Mutating a nanobody against CcmA

The target is cell shape determination protein CcmA from Chloroflexota.

Target sequence: MFGKERTFVPFEGKIENVLGPSASFQGHLKSEGNVRIDGYFDGSIETKGNVIVGEAAKVVAEITANNVQVWGAVKGTIDATGRLEILPTGRVWGEIKVTSLLIDEGGLFRGKSVMAGDEADAFPPEETPTEAEESPTS

Starting nanobody, numbered sequentially rather than by an antibody scheme: QVQLVESGGGLVQPGGSLRLSCVASGFTSSSYLTNWFRQAPGKEREFVAGVNSLTGSTYYADSVKGRFTVSRDDAKNTVYLQMNSLKPEDTGVYYCKRFDLDTDLALWGQGTQVTVSS

Predicted complex (target, then binder):
Amino acid sequence: MFGKERTFVPFEGKIENVLGPSASFQGHLKSEGNVRIDGYFDGSIETKGNVIVGEAAKVVAEITANNVQVWGAVKGTIDATGRLEILPTGRVWGEIKVTSLLIDEGGLFRGKSVMAGDEADAFPPEETPTEAEESPTS
Amino acid sequence: QVQLVESGGGLVQPGGSLRLSCVASGFTSSSYLTNWFRQAPGKEREFVAGVNSLTGSTYYADSVKGRFTVSRDDAKNTVYLQMNSLKPEDTGVYYCKRFDLDTDLALWGQGTQVTVSS
Repeated sequence: MFGKERTFVPFEGKIENVLGPSASFQGHLKSEGNVRIDGYFDGSIETKGNVIVGEAAKVVAEITANNVQVWGAVKGTIDATGRLEILPTGRVWGEIKVTSLLIDEGGLFRGKSVMAGDEADAFPPEETPTEAEESPTS
Repeated sequence: QVQLVESGGGLVQPGGSLRLSCVASGFTSSSYLTNWFRQAPGKEREFVAGVNSLTGSTYYADSVKGRFTVSRDDAKNTVYLQMNSLKPEDTGVYYCKRFDLDTDLALWGQGTQVTVSS
């Protein structure tokens, strides 16, 4: 157990949206509050609140939120104005743009990270091939 | 190399139609998300519509539902945004973003200007 200033802090406020573990949703979810996904989600999530991706969840989406906590699987992009936390069971494939990143032991992130606030000037985007992760060693 | 190029923007009167194209070149994957975004002057970029190639799902922001339609032509590696019943509030730069589900990489197009004015 580590100090609480470095660990995930429970979200403030009530969870207003819940997708249960047996549910499957495709679409655009827009909310003002906290969202919990425990099932399959395909599309986009936009909220001013926080997103919890539960251990059973599989999310293939573009996520825009304040804080994001991933216990399950996310494939896509995460744009968090606050913290992304990847828990020991959590797996994230794709691109993240976050102010703070915490990966617990056992958590997995594979892809590209872009730090919020500095990306536009420090490393201007290039036209990147689909094989951006491809080594030149072919 | 891989690129996304938007086209089809322009100046149109309210009630008119435009079809935007997002042409992907150099991609070998058939598994992707393509989302359209727009940005009006002085406003944040907002989601408009998208498609998941694996499930065939299309999804829309409430502000465009019923007026805009996303479609695909896989032979041309192109995703279209058909925009009908255009309103002045639809004015902005429209961007496509493609997330490759096999490589986990995202790519943005350069944007195309849409102006709806009477």

All structures and binding effects described here come from computer prediction, not from experiment.

What do N52→R and L105→Q do to the starting nanobody?

Prediction: The variant is expected to be a far weaker binder. In CDR2, N52 hydrogen-bonds to target D42, while L105 in CDR3 only grazes the target. Arginine could pair with D42 in principle and may be too long here, but the variant cannot be placed reliably on the target, and neither mutation can be blamed alone.

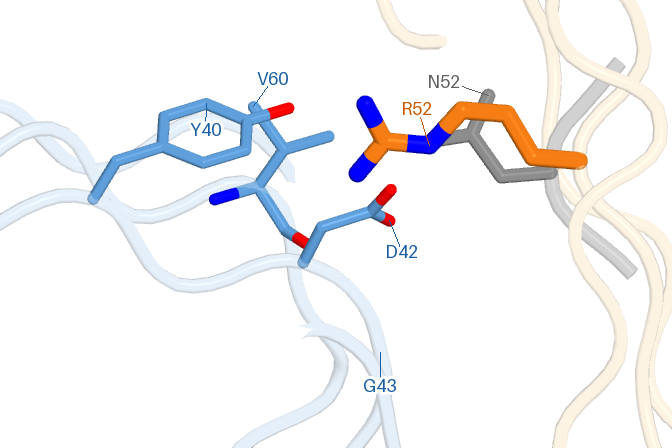
N52→R overlaid on the earlier pose, with the old side chain gray, the new one orange, and target Y40, D42, G43 and V60 blue. The close-ups each come from a single predicted structure, whose polar contacts are dashed; a bond that most other predictions lack is treated as absent in the text.

How does the nanobody fare with L33→F and S57→N?

Prediction: It is predicted to bind more tightly, and both mutations are kept. In CDR1, F33 retains leucine's contacts with target V60 and A61 and also reaches G76. Like serine, N57 lies against target Q26, and its hydrogen bond goes to the backbone of D42. The pose shifts, and binder K97 stops packing against target E62. The ring may cover this nonpolar patch better, though either mutation could supply the gain.

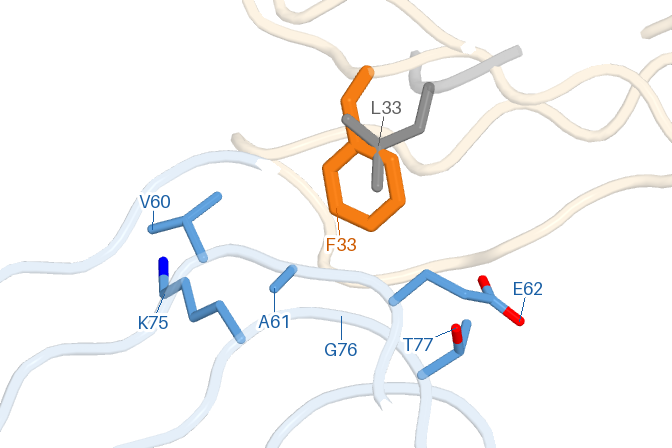
L33→F beside target V60, A61, E62 and G76.

What follows from T55→P?

Prediction: It is predicted to impair binding severely. Binder T55 touches target Q26 and hydrogen-bonds to D42. Proline has no hydroxyl and constrains the backbone, either of which could explain why no dependable complex emerges.

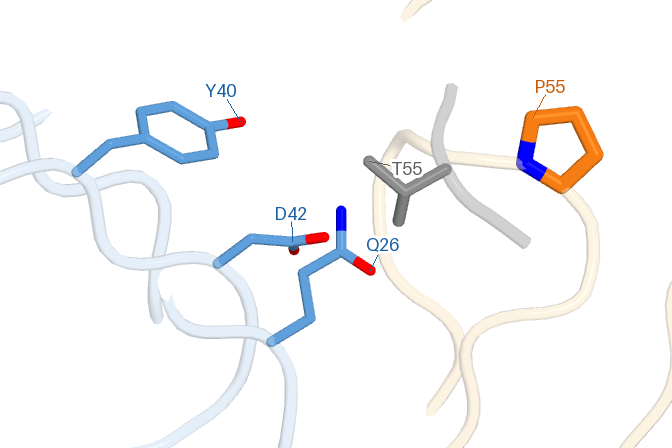
T55→P overlaid on the earlier pose, near target Q26, Y40 and D42.

What about Y59→W in CDR2?

Prediction: This is expected to help, and W59 joins the best design so far. Both rings rest on target G27, H28 and G43, but tryptophan trades S44 for D42. Glycines leave the strand backbone exposed, which probably suits a broader ring. The gain comes although binder N57 loses its bond to the backbone of target D42.

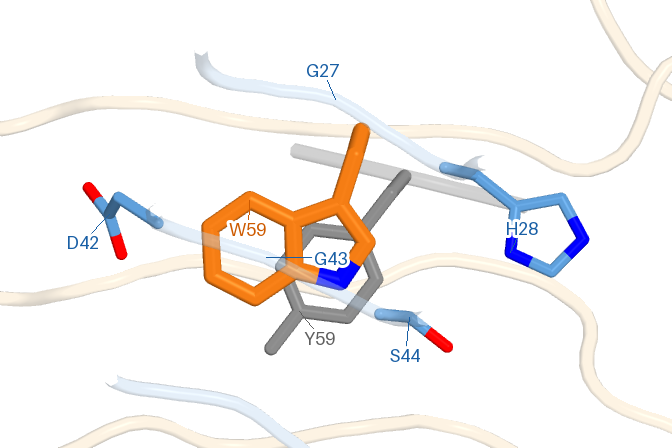
Y59→W with target G27, H28, D42, G43 and S44.

How does L105→V affect binding?

Prediction: It is predicted to be tolerated, with little change, and is not adopted here. Binder L105 only brushes target E95 and valine makes no lasting contact, so little seems to be at stake.

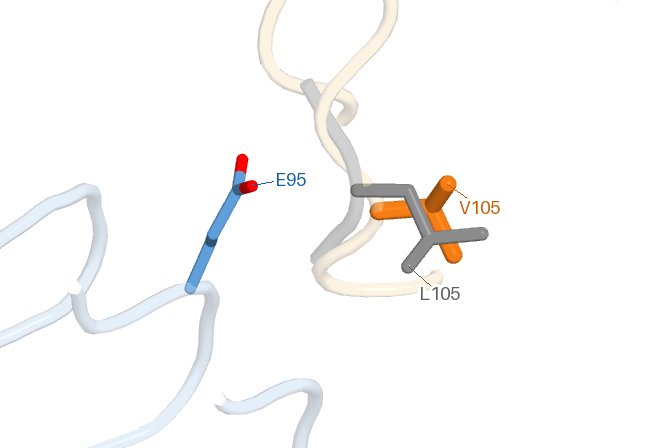
L105→V near target E95.

What happens with N57→G and W59→Y?

Prediction: The variant is predicted to bind much more weakly. Glycine loses N57's hydrogen bond to target D42 and most of its contact with Q26. Tyrosine keeps target G27 and G43 but loses H28 and D42. Thinner contact across CDR2 apparently outweighs a new hydrogen bond from binder T55 to target Q26.

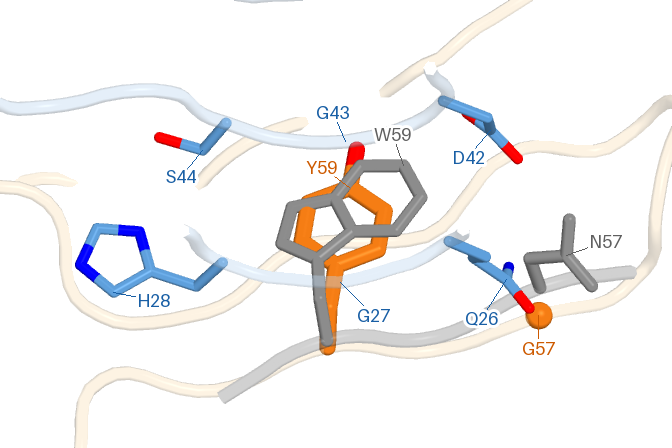
W59→Y and N57→G with target Q26, G27, H28, D42 and G43.

And W59→Y together with A106→R?

Prediction: This pair is expected to hurt greatly. It removes the broad W59 ring and enlarges A106, which sits against target E95 and hydrogen-bonds to it through the binder backbone. Arginine might crowd that spot despite its complementary charge, but without a trustworthy structure the cause stays open.

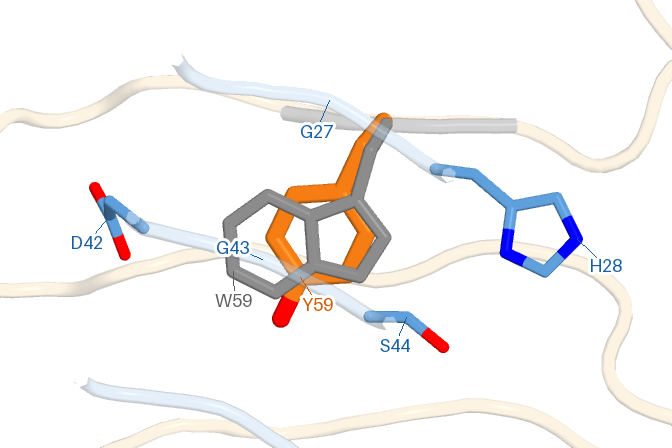
W59→Y overlaid on the earlier pose, by target G27, H28, D42 and G43.

What comes of D104→Y and L105→V?

Prediction: The pair is predicted to improve binding, and both are carried forward. Binder D104 forms a salt bridge with target K75 and touches W93. Tyrosine gives up the charge pair and packs against K75, W93 and R110, whose long or aromatic side chains plausibly suit a ring. V105 has no stable contact and made little difference alone, which points to Y104. Elsewhere, binder F33 gains contact with target E62 and binder N35 hydrogen-bonds to it, while binder L101 loses its backbone bond to target K75.

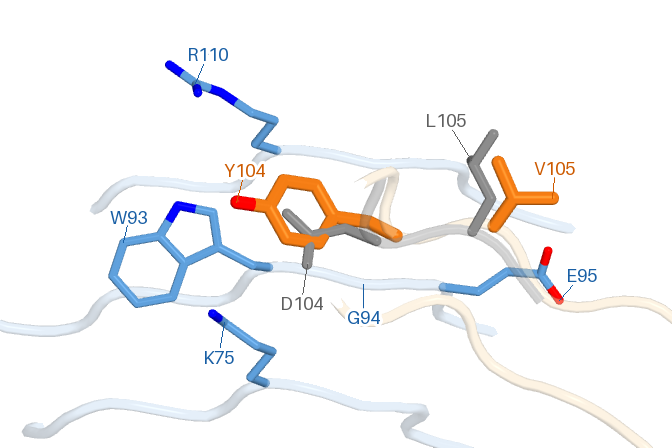
D104→Y and L105→V with target K75, W93, E95 and R110.

How do F33→D and N52→S compare with the best design so far?

Prediction: They are predicted to be highly damaging. Aspartate would put a negative charge where F33 meets target V60, A61, G76 and the acidic E62, and serine may be too short to reach target D42 as N52 does. Both are inferences, since the variant's placement is uncertain.

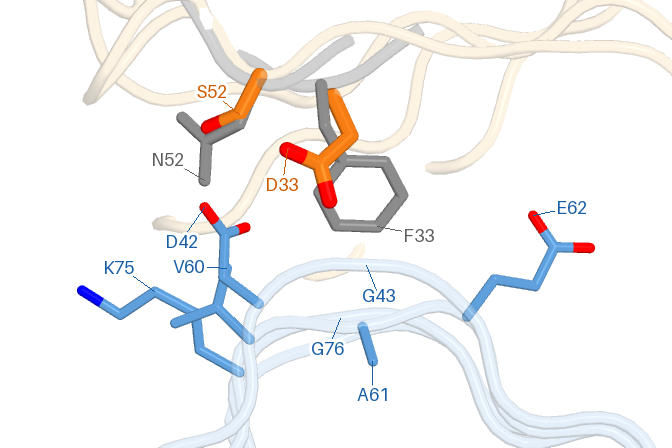
F33→D and N52→S overlaid on the earlier pose, near target D42, V60, A61, E62 and G76.

What is the effect of W59→N and F99→Q?

Prediction: A much weaker binder is expected. W59 covers the patch around target G27 and G43, and F99 lies on target K75, G76, T77 and G94. Smaller polar side chains probably cover these glycine-rich surfaces poorly, and no convincing binding arrangement is found.

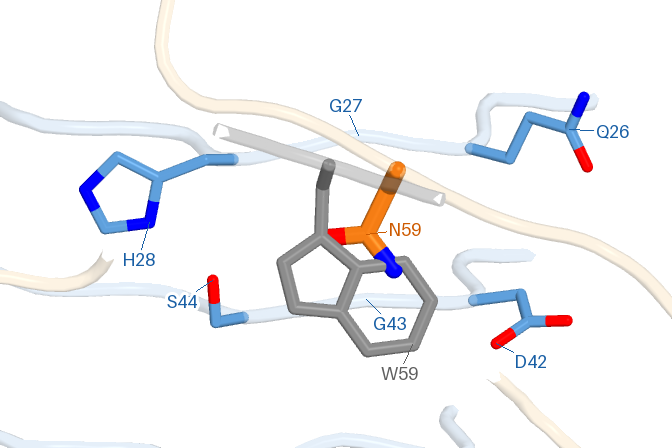
W59→N with target G27, H28, D42 and G43.

What if N52→G is combined with L101→V?

Prediction: Binding is predicted to be greatly impaired. Glycine removes the side chain that bonds to target D42, and valine shortens the one resting on target K75. The modelled complex is too uncertain to show which matters more.

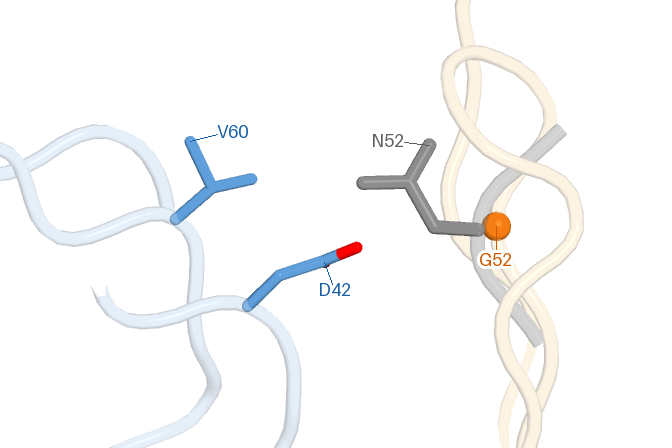
N52→G overlaid on the earlier pose, near target D42 and V60.

Where do K97→N and Y104→F lead?

Prediction: The variant is predicted to bind far more weakly. Neutral asparagine cannot replace K97's salt bridge to target E62. Phenylalanine keeps the ring that meets target K75, W93 and R110 but drops the hydroxyl. The lost charge is a plausible cause, though the mutations are not separated and their new contacts cannot be read reliably.

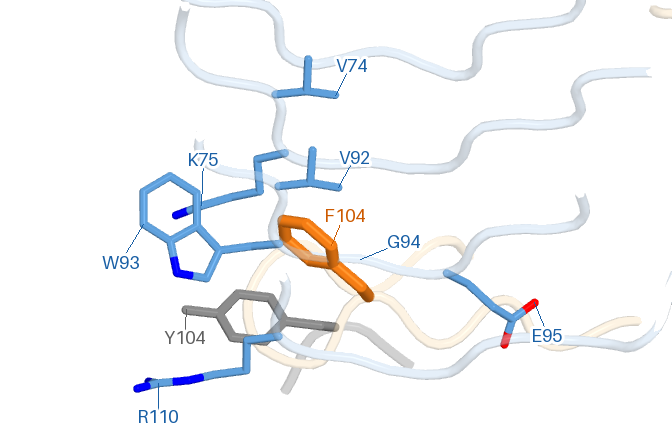
Y104→F overlaid on the earlier pose, by target K75, W93 and R110.

What results from T55→R and N57→W?

Prediction: They are expected to hurt substantially. Both original side chains hydrogen-bond to target D42, and neither replacement does. R55 finds no consistent partner, W57 keeps only target Q26, and binder W59 loses target H28. This corner seems to prefer compact polar groups.

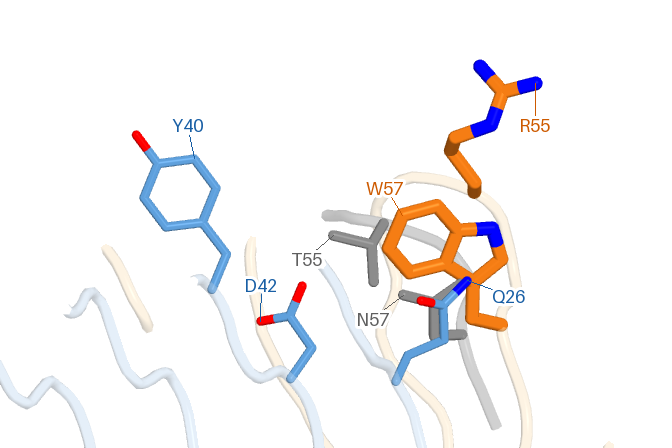
N57→W and T55→R with target Q26, Y40 and D42.

How does a variant with L101→Q and Y104→S perform?

Prediction: It is expected to be a weaker binder. Where L101 packs against target K75, glutamine only skims K75 and V60. S104 keeps target W93 but loses K75 and R110, and binder F33 loses target E62. Reduced packing around K75 is a likely reason.

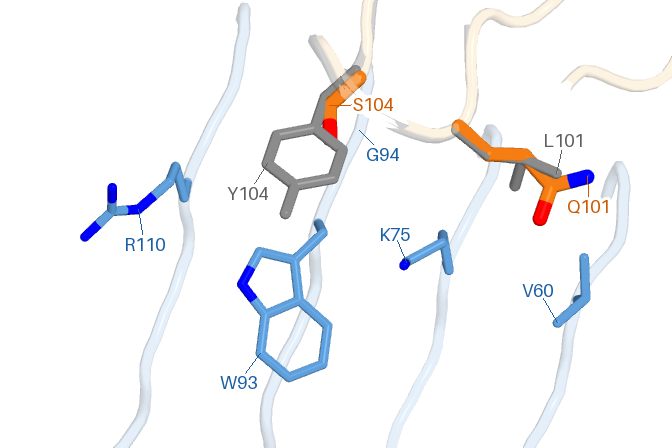
Y104→S and L101→Q with target V60, K75, W93 and R110.

What do L101→G and Y104→D change?

Prediction: They are predicted to impair binding. G101 makes a backbone hydrogen bond to target K75, and D104 restores the salt bridge to it while still touching W93. However, both stop packing against K75, position 104 loses target R110, and binder A106 loses its packing on target E95. The polar bonds apparently do not repay those losses.

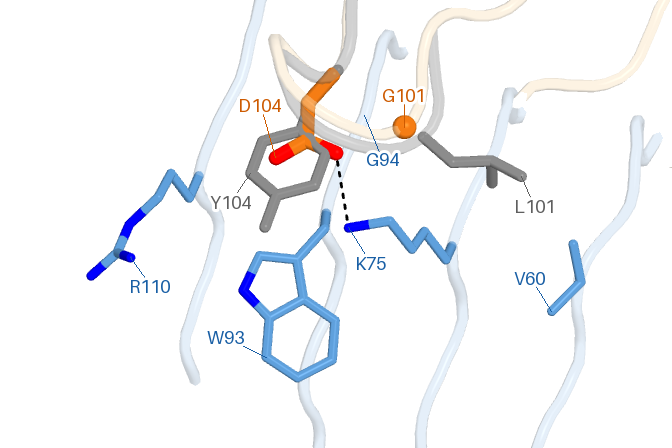
Y104→D and L101→G with target V60, K75, W93 and R110.

The best design overall carries L33→F, S57→N, Y59→W, D104→Y and L105→V. It is predicted to bind far more tightly than the starting nanobody, with a confidently modelled interface.

Final sequence: QVQLVESGGGLVQPGGSLRLSCVASGFTSSSYFTNWFRQAPGKEREFVAGVNSLTGNTWYADSVKGRFTVSRDDAKNTVYLQMNSLKPEDTGVYYCKRFDLDTYVALWGQGTQVTVSS

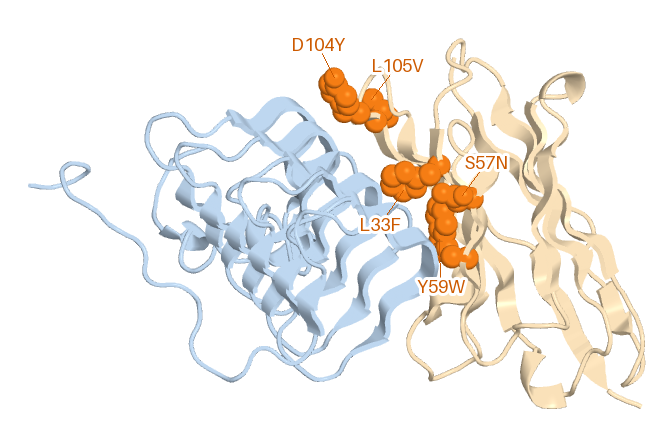
The final complex, with the target pale blue, the binder pale orange and side chains that differ from the start as orange spheres.

Against CcmA, the predictions favor aromatic side chains spread over the target's strands: binder F33 on V60, A61, E62 and G76, binder W59 on G27, H28, D42 and G43, binder F99 around G76 and G94, and binder Y104 against K75, W93 and R110. Framework F37 and F47 add packing on target E62 and on H28 and S44, respectively, while binder L101 rests on target K75 and the small A106 on target E95.

They also favor polar partners for two target acids: compact hydrogen-bonding groups at binder 52, 55 and 57 for D42, and binder N35 and the positive K97 for E62. Binder position 105 accepts leucine or valine. The predictions argue against proline at 55, glycine or bulky residues in the trio around target D42, small polar replacements for the rings, shortening L101, arginine at 106 and losing the charge at 97. Apart from the proline, these cautions rest on paired mutations, so each residue's share is uncertain.